# Substitutions in a nanobody against Psb28

The target was the photosystem II reaction center Psb28 protein from Cyanobacteriota.

Target sequence: MTSPSIQFFAGLFEEMSNVSLRREVRTGKLIVVLQFEQLKAISGFNSFTKQSLNSLLLIDEEGEIRVTPSGTKFIFGGDEGDELKRVDCKFVVDPGEGFDRIMRFLHRYADANGMEYAEN

Starting nanobody, numbered sequentially along the chain: QVQLVESGGGLVQPGGSLRLSCAASGFTFSENIMTWVRQAPGKGPEWIATIYFSGYTYYDDSTKGRFTISRDNAKNTLYLQMTSLKPEDTALYYCAKPLEIDLRLRRFGYDYRGPGTQVTVSS

All structures and binding outcomes here were computational estimates, and none was measured.

## S54N

Incorporating S54N was predicted to reduce affinity sharply. In the starting design, which served as the baseline, CDR2 Ser54 lay against target Glu97 and hydrogen-bonded to its backbone, while its own backbone bonded to target Asp100. The mutant could not be placed reliably, perhaps because asparagine was too large for this spot.

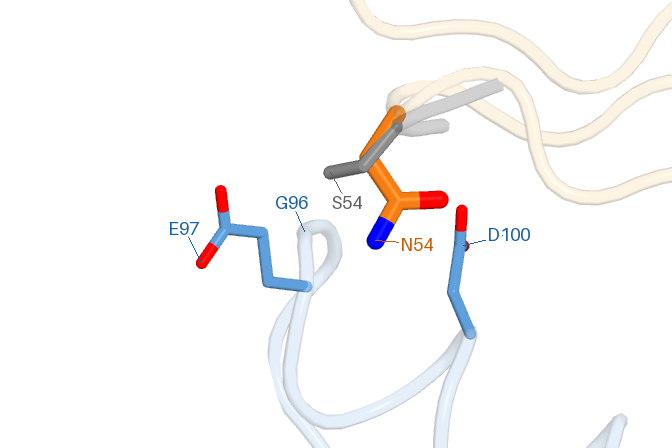
S54N overlaid on the baseline pose near target Gly96, Glu97 and Asp100, with the old side chain gray, the new one orange and target residues blue. Throughout, dashed lines are the polar contacts of just the one model drawn; a bond that most other predictions lack is treated as absent in the text.

## F53M and D102Q

For the mutant with F53M and D102Q, binding was expected to be far weaker than the baseline's. Binder Phe53 had nestled against target Leu30, Pro95, Gly96 and Phe99, whereas binder Asp102 only grazed the target's Asn18 to Ser20. No dependable complex emerged. Losing a flat ring from a hydrophobic patch seemed the likelier cause, though neither substitution was tested alone.

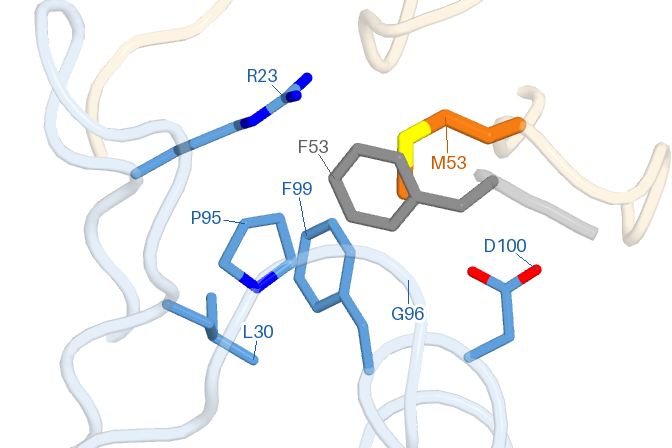
F53M beside target Leu30, Pro95, Gly96 and Phe99.

## F108Y and Y110F

The pair F108Y and Y110F was flagged in the predictions as probably tighter than the baseline. One added a ring hydroxyl and the other removed one, but neither CDR3 position made lasting contact with the target before or after.

Elsewhere, binder Asp102 gained a hydrogen bond to target Asn18, and binder Leu99 settled against target Arg23. That arginine also lost its bond to the backbone of binder Glu31 and acquired a like-charged neighbor in binder Lys97. The pair may have acted by shifting the loop, and it was carried into the new baseline.

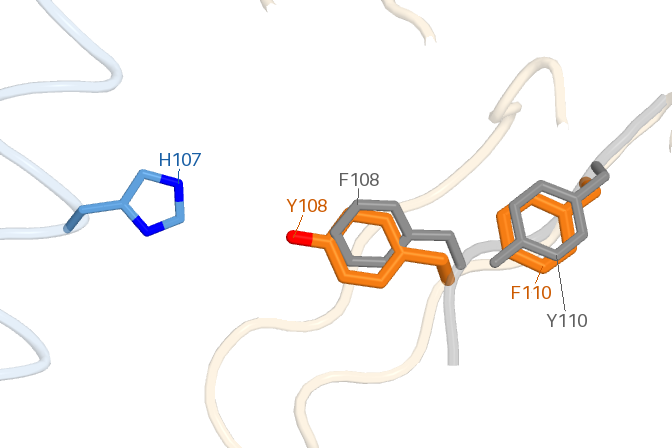
F108Y and Y110F, with target His107.

## Y56E

When Y56E was assessed against the target, it was modelled to bind much less strongly than the baseline. Binder Tyr56 had stretched along a target helix, across Asp100, Met103, Arg104 and His107. With glutamate, the binding mode became uncertain. It probably could not cover the same surface, and its charge may have repelled target Asp100.

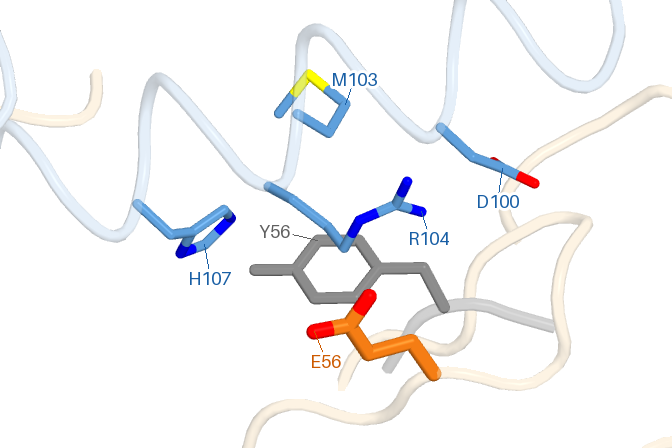
Y56E beside target Asp100, Met103, Arg104 and His107.

## I33M and L103N

With I33M and L103N, the complex was predicted to form far less readily. Binder Ile33 in CDR1 had touched target Phe99. Binder Leu103 in CDR3 had paired backbones with target Val19 and leaned on both that residue and target Leu106. The mutant had no trustworthy placement. Polar asparagine plausibly suited those hydrophobic neighbors poorly, but methionine could also have contributed.

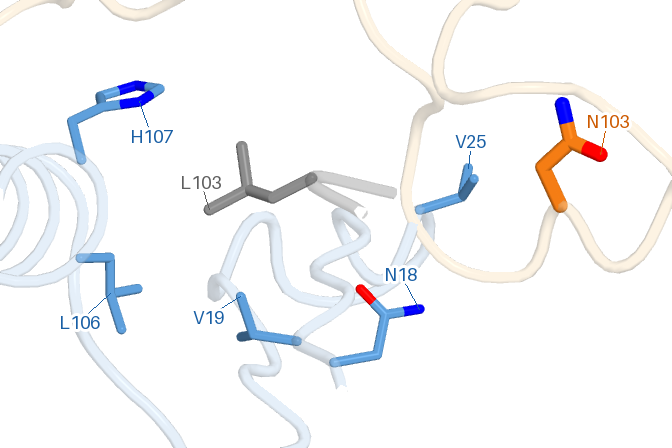
L103N overlaid on the baseline pose near target Asn18, Val19 and Leu106.

## S54I

The computed call on S54I was far worse. Serine's hydrogen bond to the backbone of target Glu97 was one that isoleucine's side chain could not make, and no convincing complex was found. Since polar asparagine had also fared badly, small size seemed to matter alongside hydrogen bonding.

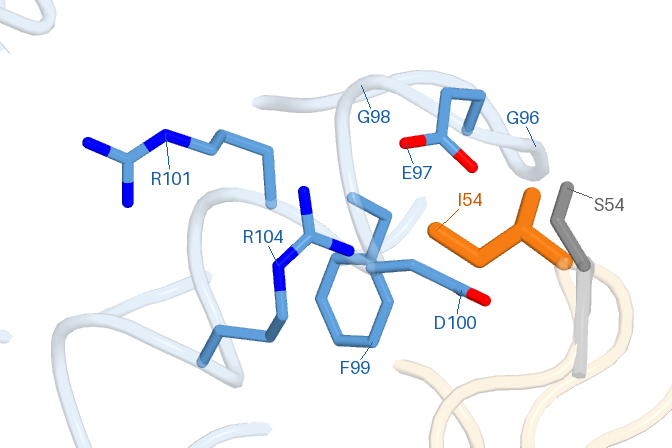
S54I overlaid on the baseline pose near target Gly96, Glu97 and Asp100.

## G109T

Incorporating G109T was predicted to boost affinity. Neither glycine nor threonine at this CDR3 position engaged the target consistently, so the contacts did not explain the gain. Replacing glycine restricts backbone motion, which might have steadied the loop. G109T joined F108Y and Y110F in the baseline.

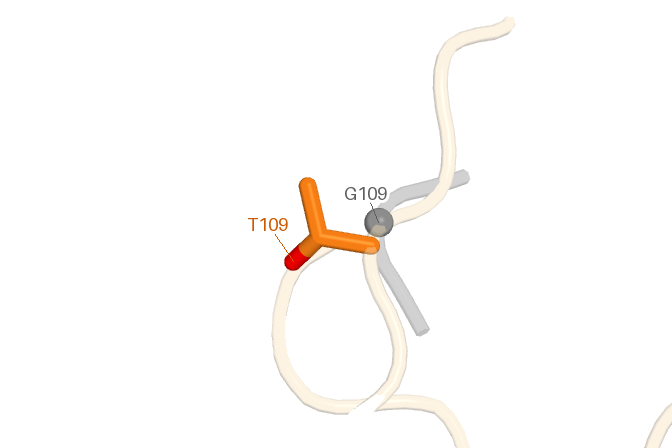
G109T, with no target residue near enough to draw.

## Y52E

For Y52E, binding was expected to be much weaker than the baseline's. Binder Tyr52 had rested on target Phe99 and Met103 while hydrogen-bonding to target His107. The mutant's position on the target was unresolved. Burying a carboxylate against nonpolar side chains is costly, which, along with the missing ring, offered a likely explanation.

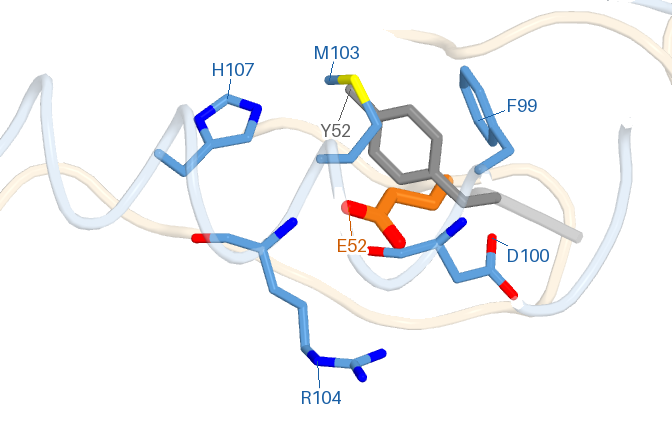
Y52E beside target Phe99, Met103 and His107.

## N32Q and S54R

Modelling flagged N32Q with S54R as probably far looser than the baseline. Binder Asn32 had only brushed target Arg23, and Gln32 hydrogen-bonded to it. Binder Arg54 lay on target Gly96 and Glu97 and kept the backbone bond to target Asp100, but lacked serine's bond to Glu97. Binder Leu103 also gained contact with target Met103, while binder Pro98 lost its backbone bond to target Arg23.

The earlier results at position 54 made the loss of serine the leading suspect, although this mutant could not separate the two substitutions.

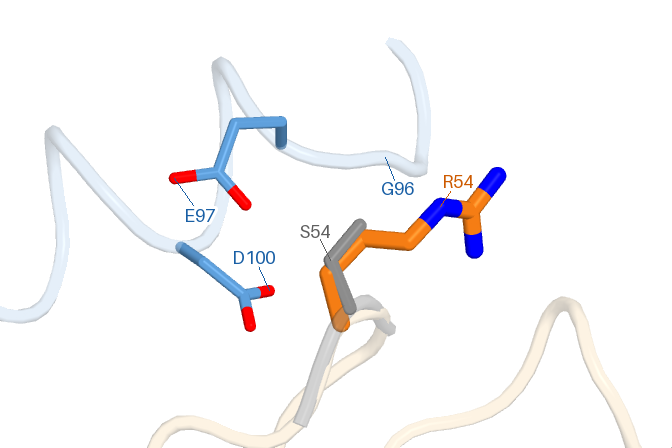
S54R beside target Gly96, Glu97 and Asp100.

## Y56K

Assessed against the target, Y56K was computed to bind far less strongly than the baseline. Tyrosine had covered target Asp100, Met103, Arg104 and His107, whereas lysine yielded no reliable arrangement. With both charges faring poorly here, the loss of the broad aromatic face was a better explanation than repulsion by any one neighbor.

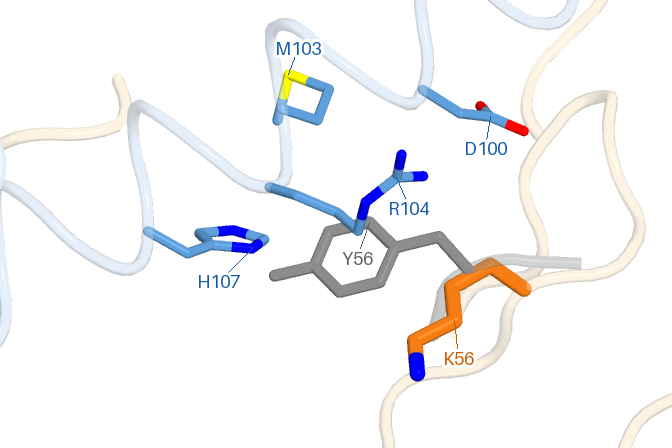
Y56K beside target Asp100, Met103, Arg104 and His107.

## Y58I and L103R

After Y58I and L103R, the complex was expected to form much less readily. Binder Tyr58 had contacted target His107 and hydrogen-bonded to target Asp111, and binder Leu103 had sat against target Val19. No clear binding mode remained. Isoleucine lacked the ring and hydroxyl, and arginine brought charge to a hydrophobic site, so either could have been responsible.

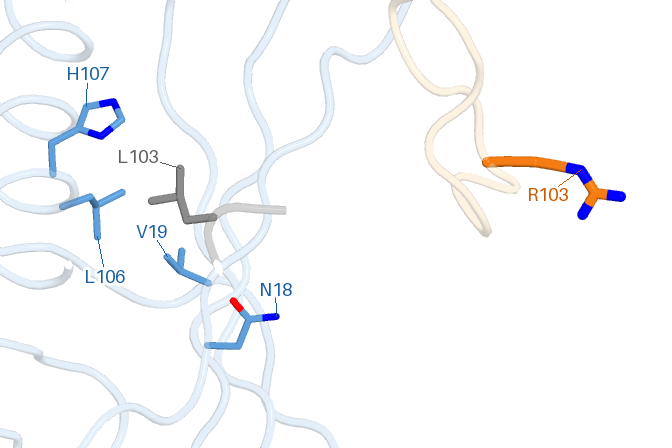
L103R overlaid on the baseline pose near target Val19, Leu106 and His107.

## D102Y

For D102Y, the predicted verdict was worse. Binder Asp102 had hydrogen-bonded to target Asn18, while tyrosine instead lay against target Ser20. The backbone bond from binder Pro98 to target Arg23 also disappeared. The added bulk apparently did not repay the lost polar contacts.

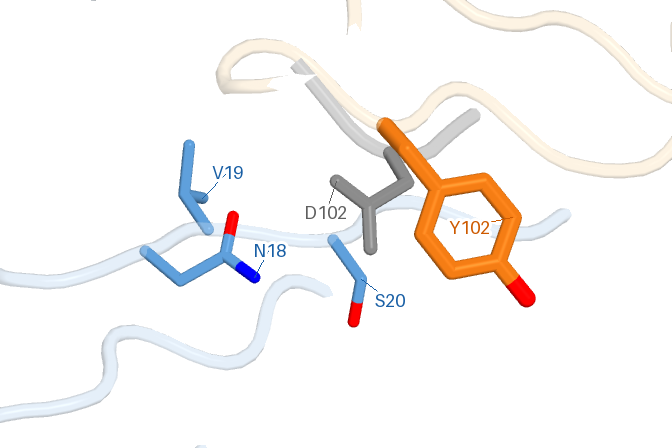
D102Y beside target Asn18, Val19 and Ser20.

## P98V

Incorporating P98V was predicted to raise affinity. The backbone of binder Pro98 had bonded to target Arg23. Valine made no persistent target contact, but binder Asn32 regained a hydrogen bond to that arginine. Releasing proline's backbone constraint may have let the loops fit better, though the exchange of bonds alone did not explain the gain. P98V was added to the baseline.

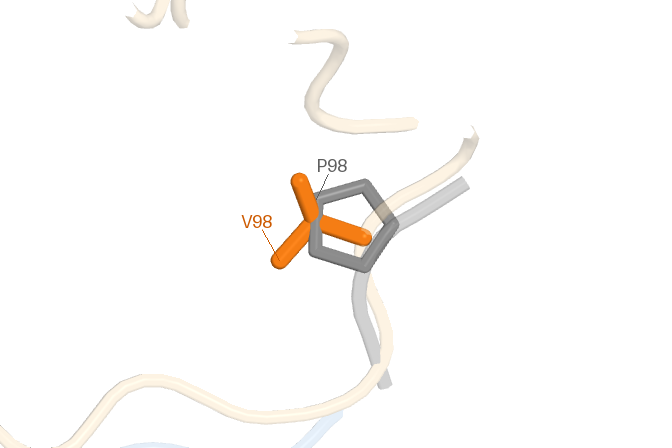
P98V, with no target residue near enough to draw.

## L99D

For L99D, binding was expected to be weaker than the baseline's. Binder Leu99 had paired backbones with target Arg23, but aspartate only skimmed target Leu21, Arg22 and Arg23. Despite the nearby arginines, no salt bridge appeared. Aspartate may have been less able than leucine to support the local loop shape.

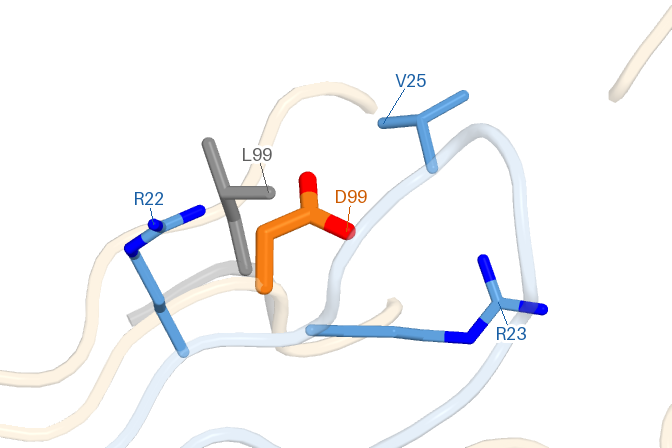
L99D beside target Arg22, Arg23 and Val25.

## L99E

The prediction flagged L99E as probably much looser than the baseline. Glutamate retained leucine's backbone bond to target Arg23, so the contacts did not account for the drop. Taken together, the two acidic mutants suggested that losing leucine's nonpolar bulk or adding negative charge was costly, whether or not that bond survived.

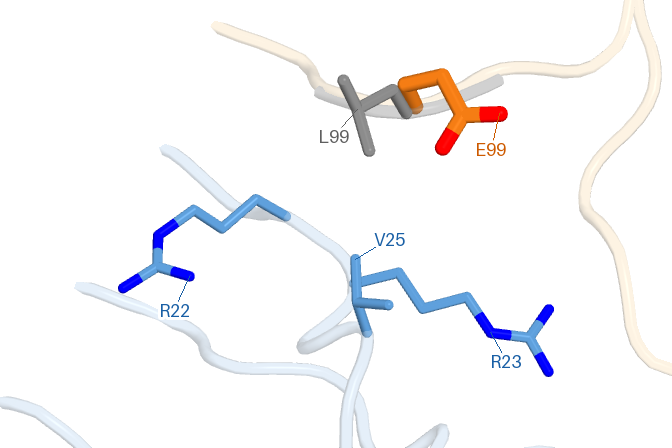
L99E beside target Arg22, Arg23 and Val25.

## The final design

The best design carried P98V, F108Y, G109T and Y110F, and was predicted to bind far better than the starting nanobody.

Final sequence: QVQLVESGGGLVQPGGSLRLSCAASGFTFSENIMTWVRQAPGKGPEWIATIYFSGYTYYDDSTKGRFTISRDNAKNTLYLQMTSLKPEDTALYYCAKVLEIDLRLRRYTFDYRGPGTQVTVSS

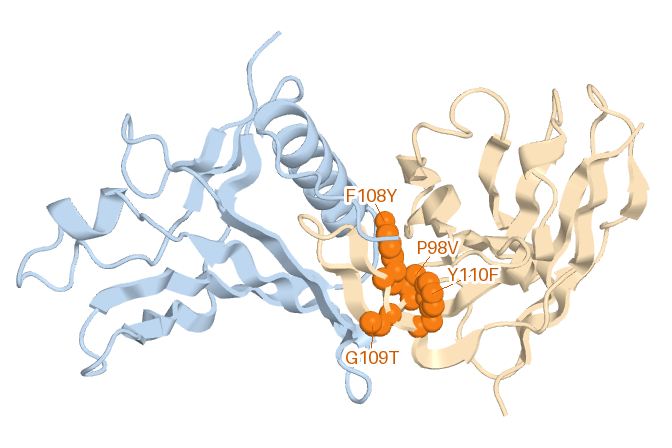
The final complex, with the target pale blue, the binder pale orange and the side chains from P98V, F108Y, G109T and Y110F as orange spheres.

## What Psb28 wanted from a binder

The predictions favored an aromatic CDR2 against the target's helical face. Binder Tyr52 and Tyr56 had the most direct support, while Phe53, Tyr58 and the hydrophobic CDR1 residue Ile33 were changed only in pairs. Position 54 favored a small serine able to bond to the backbone of target Glu97.

In CDR3, the favored design used hydrophobic Leu99, Ile101 and Leu103 to pair backbones with target Arg23, Leu21 and Val19, respectively. Binder Asp102 bonded to target Asn18, binder Arg104 formed a salt bridge with target Glu37, and CDR1 Asn32 bonded to target Arg23.

The predictions disfavored charged replacements for binder Tyr52 or Tyr56, larger residues at 54, acids at 99, tyrosine at 102 and, less certainly, polar residues at 103. The computed gains all came from CDR3 positions whose side chains made no lasting target contact, which favored preserving the contact residues and adjusting the loop around them.